# Nanobody substitutions against a T9SS sorting domain protein

The target is a T9SS type A sorting domain-containing protein from the Bacteroidota/Chlorobiota group, and the sequence used may represent one domain of it.

Target sequence: MMKKHFFPLLLCTLLAAAISAEASAQTALRSGTAVAPAEFSLEQNYPNPFNPSTTVAFSLPVAAQVSIKVSDILGREVATVLNAPRAAGKHTVQFSAGNLPSGLYFYKIVATAGANTFSETKRMILTK

Starting nanobody (VHH): EVQLVESGGGLVQAGGSLRLSCVASGIDLGRNYTAWYRQPPGNERDWVATIYGDKTYYADSVKGRFTVSRDNAKNTLYLQMNSLEPEDTATYYCWDDGDFIWGQGTLVTVSS

The two are predicted to dock like this:
């Protein structure tokens, strides 16, 4: 017995997919939509602390223009990690500290998709 | 009003020890990243140490000599500085993530 999701009830109206039950179906069981993430997110960098390089991961439920920038504790922008469009999906980008001194830094994503904007800031520690 | 007040600085000979304190009011240090920075004369502020939860992090230049700690009941951050060197001469600042706030600083002078 096939469960049609509702989320897409939308669903399928939109997609006509035989098993796309949005609201579940397999129930959108968190794993369900392996195709695209359900929501925007920014992950904690890894490794953290880092020296001199770290990976920043983020998720886009839809294609967006993405900016990831690094600021120091005085609020000065000191680096740009990414400033480019990205498709829906999970993404990683590597950041290398260059000549930045050891200490605490903030990295902020701004992802813009149409009229929607997602932003989030996390902290990372550079230990040279 | 949120305030951070450092104390405990002074003149000390090389090889000596000092303990700095930073008393916070208006903000709970236990919930945030809290750090010590120092500004040597004529230079920019350098990172010294950070505490978050039960994790501590140190700049290489102070590792093994300095210990950062926090007393949540007193809402106070500490920096225990041992084996001081002339290069540790600086104004030491407490910083907290909650409002991106700095203290006024406390001067440490290490004579050779």
């Amino acid at each position: 017995m096939m469960k049609k999701h509702f989320f897409p009830l939308l669903l399928c109206t939109l997609l006509a997919a035989a098993i796309s039950a949005e609201a579940s179906a397999q129930t959108a069981l968190r794993s369900g939509t392996a195709v695209a993430p359900a929501e925007f997110s920014l992950e904690q960098n890894y490794p953290n602390p880092f020296n001199p390089s770290t990976t920043v991961a983020f998720s886009l439920p839809v294609a967006a223009q993405v900016s990831i920038k690094v600021s120091d504790i005085l609020g000065r922008e000191v680096a740009t990690v990414l400033n480019a469009p990205r498709a829906a999906g999970k993404h990683t980008v590597q950041f290398s500290a260059g000549n930045l001194p050891s200490g605490l830094y903030f990295y902020k994503i701004v992802a813009t998709a149409g009229a929607n904007t997602f932003s989030e800031t996390k902290r990372m520690i550079l230990t040279k | 009003e949120v305030q951070l007040v450092e104390s405990g600085g002074g003149l000390v000979q090389a090889g000596g020890s000092l303990r700095l304190s930073c008393v916070a009011s208006g903000i709970d240090l236990g919930r945030n990243y809290t750090a010590w920075y120092r500004q040597p004369p004529g230079n920019e502020r350098d990172w010294v140490a950070t505490i978050y939860g039960d994790k501590t992090y140190y700049a290489d230049s102070v590792k093994g000599r300095f210990t950062v700690s926090r007393d949540n009941a007193k809402n106070t951050l500490y920096l225990q500085m041992n084996s001081l060197e002339p290069e540790d001469t600086a104004t030491y600042y407490c910083w907290d993530d909650g409002d991106f706030i700095w203290g006024q600083g406390t001067l440490v002078t290490v004579s050779s």

Residues are numbered sequentially along each chain, not by an antibody scheme. All structures and binding outcomes here are computed predictions, not measurements.

The site is a largely hydrophobic surface formed by target strand residues G103, L104, F106, R123, I125 and L126, and loop residues P49, I73, L74, S102, T127 and K128. The starting nanobody meets it with Y33 in CDR1, Y57 in CDR2, and W95, D97 and F100 in CDR3. Framework residues Y37, W47 and W102 add packing, and framework E44 forms a salt bridge with target R76.

## K55D

The CDR2 substitution K55D leaves predicted affinity about the same, and the starting design is retained. Neither lysine nor aspartate makes steady contact with the target, which probably explains why the charge reversal is tolerated.

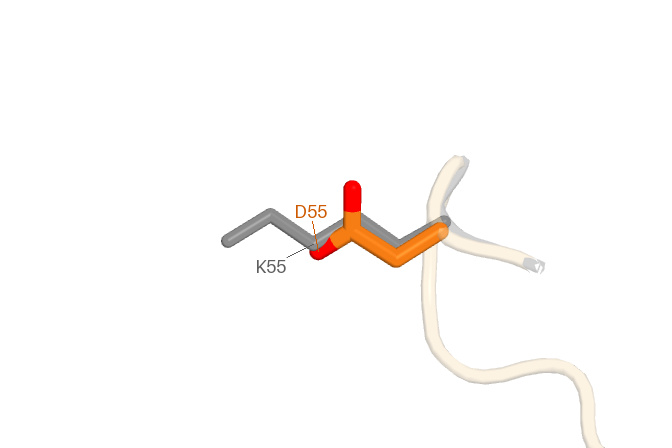
K55D has no target residue near enough to draw; close-ups show the old side chain in gray, the new one in orange and target residues in blue. Only one of the repeated predictions is pictured each time, with dashes for its possible hydrogen bonds; the text counts only contacts that most of the models share.

## F100I

F100I, in CDR3, is level with the starting design by the score and is not kept. Isoleucine rests against target F106 as phenylalanine does, suggesting that this contact does not require an aromatic ring.

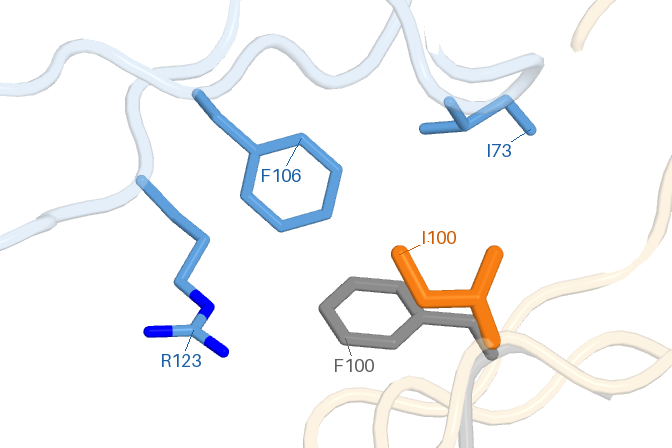
F100I with target I73, F106 and R123.

## Y52H

Predicted affinity rises with Y52H in CDR2, and this mutant becomes the best design so far. Histidine is smaller and more polar than tyrosine, but neither consistently touches the target, so the contacts do not explain the gain.

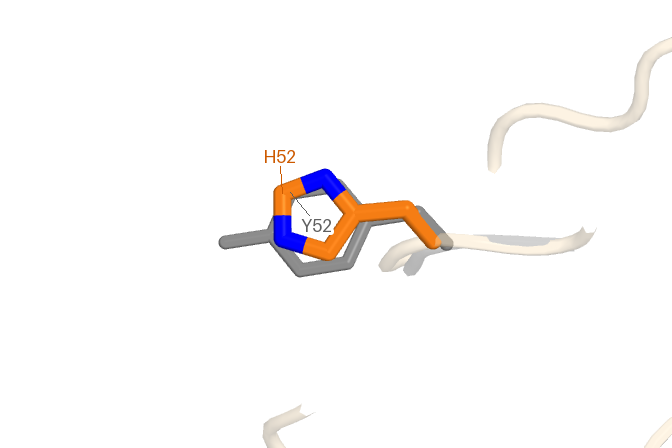
Y52H, with no target residue close enough to show.

## F100L

Added to the Y52H design, F100L is neither favored nor disfavored by the calculation and is set aside. Leucine preserves the contact with target F106, so a second aliphatic side chain appears able to stand in for the ring.

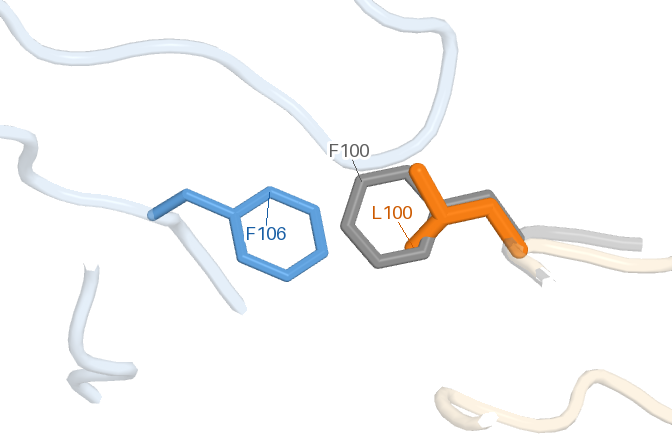
F100L beside target F106.

## W95F

The CDR3 mutant W95F is expected to bind about as well as the best design so far, which stays unchanged. Phenylalanine reaches the same target residues as tryptophan: I73, L104 and F106. A single ring seems sufficient for this hydrophobic patch.

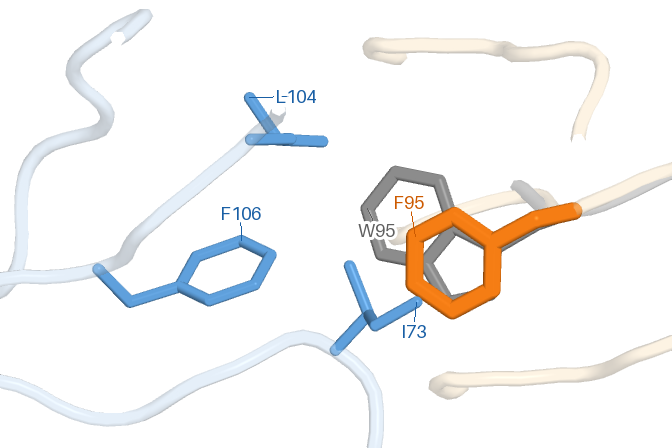
W95F with target I73, L104 and F106.

## W95Y

W95Y makes no appreciable difference to predicted affinity, and tryptophan stays. The more polar tyrosine keeps the contact with target I73 but loses those with L104 and F106. The position appears forgiving, perhaps because other binder residues also cover that surface.

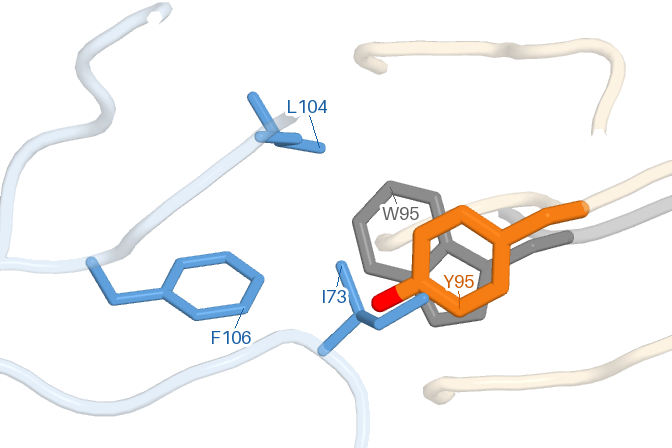
W95Y shown against target I73, L104 and F106.

## A35M

With A35M in CDR1, predicted affinity falls sharply, and the substitution is dropped. Alanine has no steady target contact, whereas methionine reaches target L104. Meanwhile, binder W102 loses its contact with target L74. The longer side chain may crowd the interface and displace existing packing.

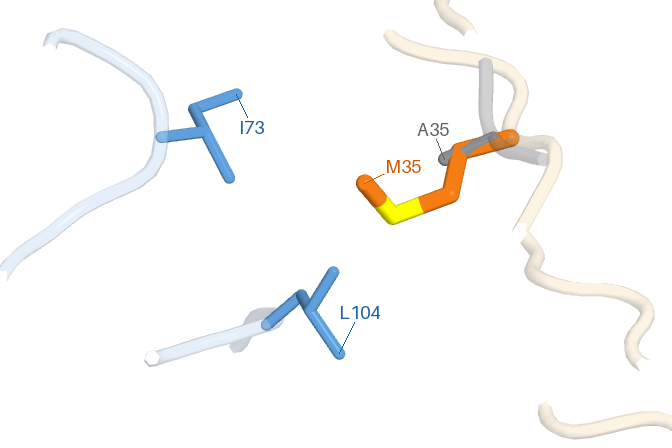
A35M with target I73 and L104.

## Y57R

Y57R, in CDR2, is strongly disfavored by the calculation and is not kept. Tyrosine lies against target P49 and I125, a nonpolar surface that plausibly suits a ring better than a flexible, charged arginine. The mutant cannot be placed reliably on the target, so its contacts are unknown.

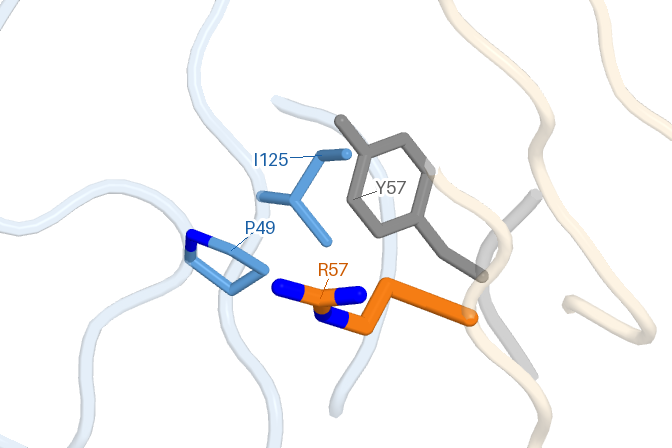
Y57R with target P49 and I125.

## Y33N

The CDR1 mutant Y33N is expected to be a much weaker binder and is discarded. Tyrosine packs against target L104 and R123, while the mutant yields no dependable binding geometry. Asparagine is probably too short and polar to replace that packing.

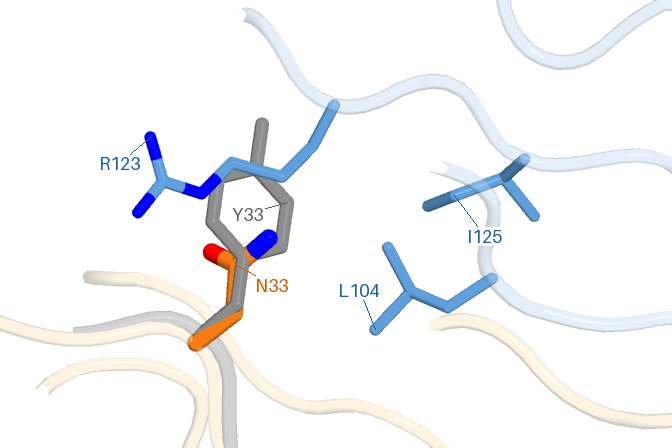
Y33N laid onto the earlier design's pose, with target L104, R123 and I125.

## Y33E

Y33E is far inferior to the best design so far by the score, so tyrosine remains. Glutamate could in principle pair with target R123, but the modelled complex is too uncertain to assign contacts. A negative charge apparently cannot replace the tyrosine lying against both L104 and R123.

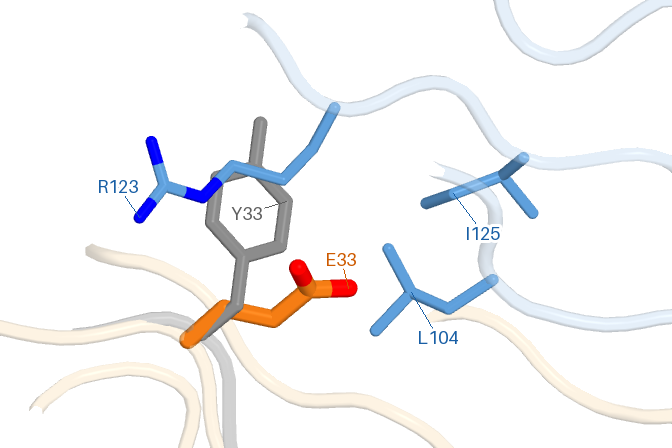
Y33E superimposed on the earlier design's pose, beside target L104, R123 and I125.

## Y33F

Predicted affinity falls steeply with Y33F, which is not carried forward. Phenylalanine retains the contacts with target L104 and R123 and adds one with I125, so lost packing does not explain the result. The tyrosine hydroxyl seems to matter, although no hydrogen bond is identified for it.

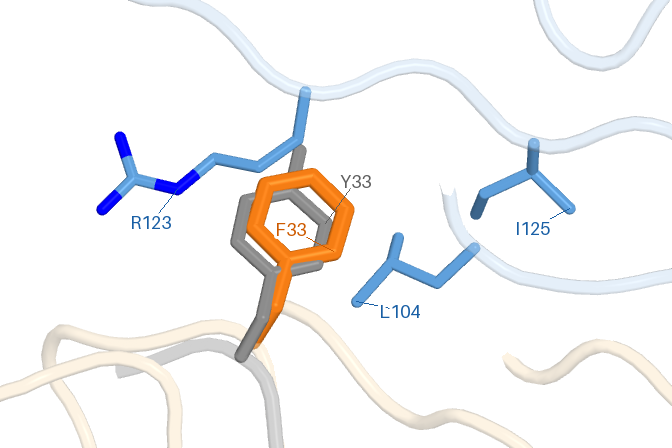
Y33F with target L104, R123 and I125.

## T34S

The calculation favors T34S in CDR1, and it joins Y52H in the best design so far. Neither threonine nor serine steadily engages the target. Removing a methyl group might adjust how the neighboring binder residue Y33 sits, but the contacts give no direct explanation.

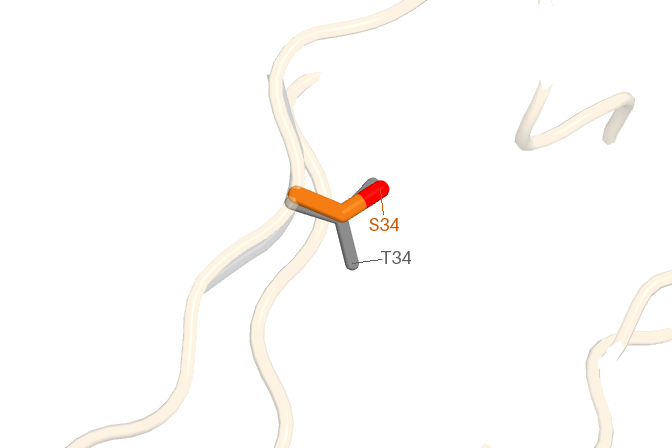
T34S, with no target residue within drawing range.

## F100K

F100K is superior by the score and is carried forward with Y52H and T34S. Lysine maintains the contact with target F106, presumably through its hydrocarbon stem, in keeping with the tolerance for isoleucine and leucine. However, its positive charge lies near target R123, and binder E44 loses its salt bridge to target R76. Both changes would ordinarily be costs, so the contacts leave the gain unexplained.

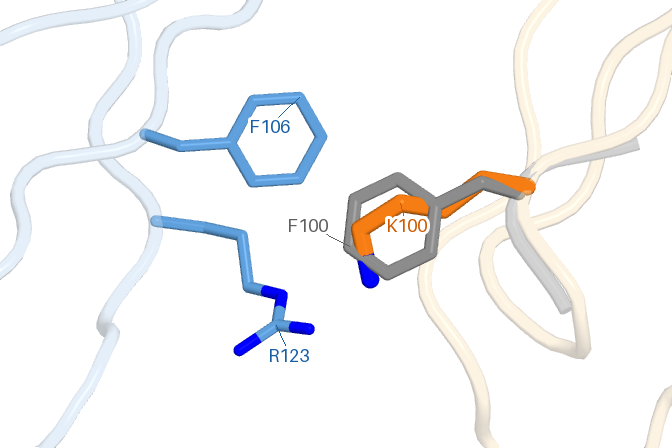
F100K with target F106 and R123.

## Y57P

The Y57P mutant is expected to be a weaker binder than the best design so far and is not adopted. Proline still touches target P49 and I125, and binder T50 gains a contact with I125. The loss may instead reflect proline's smaller surface or its constraint on the CDR2 backbone.

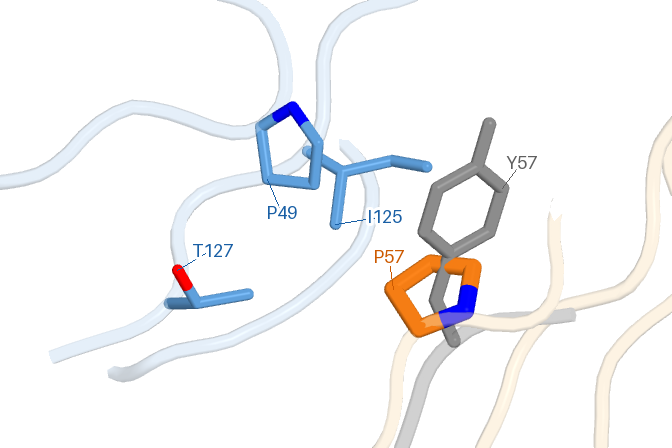
Y57P with target P49, I125 and T127.

## D97E

D97E, in CDR3, lowers predicted affinity, and aspartate is retained. Both acids form a salt bridge with target R123. In the mutant, binder T50 also meets target I125, and binder K100 no longer holds its charge near R123. These seemingly helpful changes do not account for the decline; the extra methylene may give the salt bridge a poorer geometry.

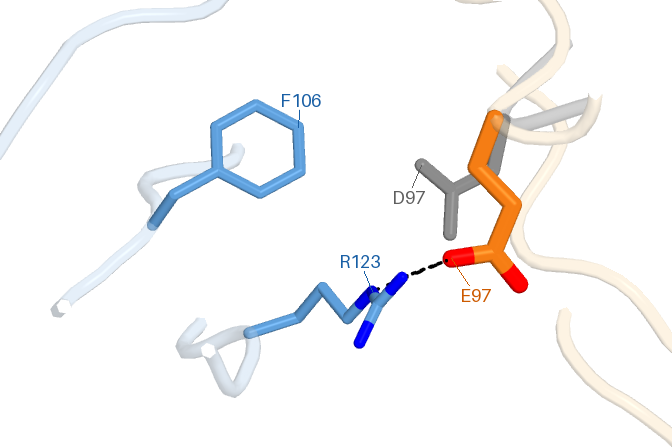
D97E with target F106 and R123.

## Y33F in the Y52H, T34S and F100K background

Made in the design that now includes T34S and F100K, Y33F is disfavored by the calculation and is not kept. Either ring contacts target L104 and R123. The penalty is less severe than before, but it again points to a role for the hydroxyl.

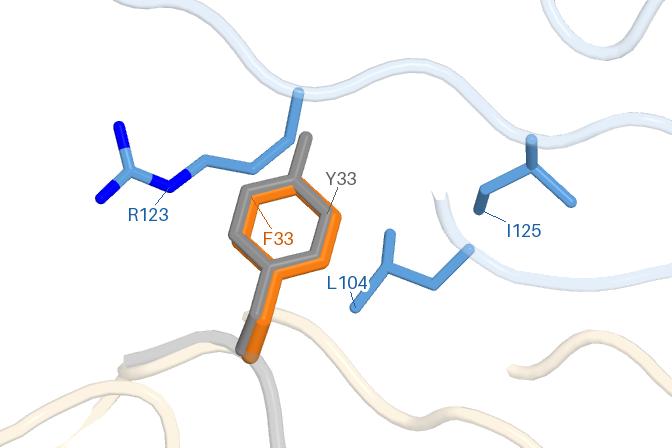
Y33F in this background, with target L104, R123 and I125.

## The final design and what the target favors

The best design overall combines T34S, Y52H and F100K. It is far superior to the starting nanobody by the score, and its interface is predicted with confidence.

Final sequence: EVQLVESGGGLVQAGGSLRLSCVASGIDLGRNYSAWYRQPPGNERDWVATIHGDKTYYADSVKGRFTVSRDNAKNTLYLQMNSLEPEDTATYYCWDDGDKIWGQGTLVTVSS

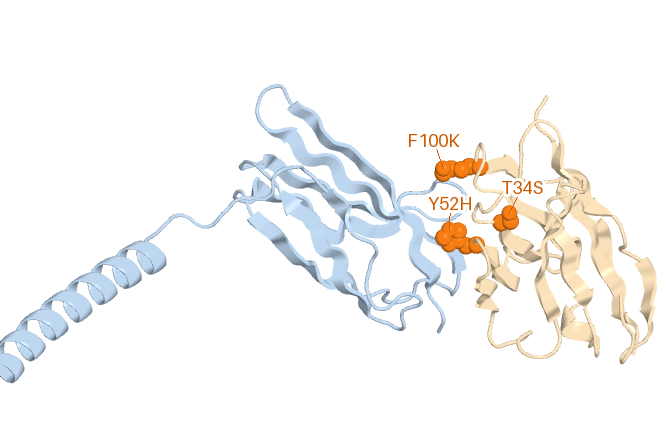
The final complex, with the target in pale blue, the binder in pale orange and side chains that differ from the start as orange spheres.

The predictions favor a binder that covers the hydrophobic site with aromatic side chains. In the framework, Y37 contacts target I73 and hydrogen-bonds to the L104 backbone, W47 spans target S102, G103, I125 and T127, and W102 covers target I73 and L74. No mutant tests these positions, so their importance is inferred from contacts alone.

Among the tested binder positions, the calculation prefers tyrosine at 33 against target L104 and R123, tyrosine at 57 against target P49 and I125, and aspartate at 97 paired with target R123. Position 95 accepts tryptophan, phenylalanine or tyrosine. Position 100 accepts several side chains able to lie against target F106, with lysine preferred. Serine at 34 and histidine at 52 are favored without steady target contact.

The predictions argue against methionine's bulk at binder position 35, a longer acid at 97, arginine or proline at 57, and replacing Y33, even with phenylalanine.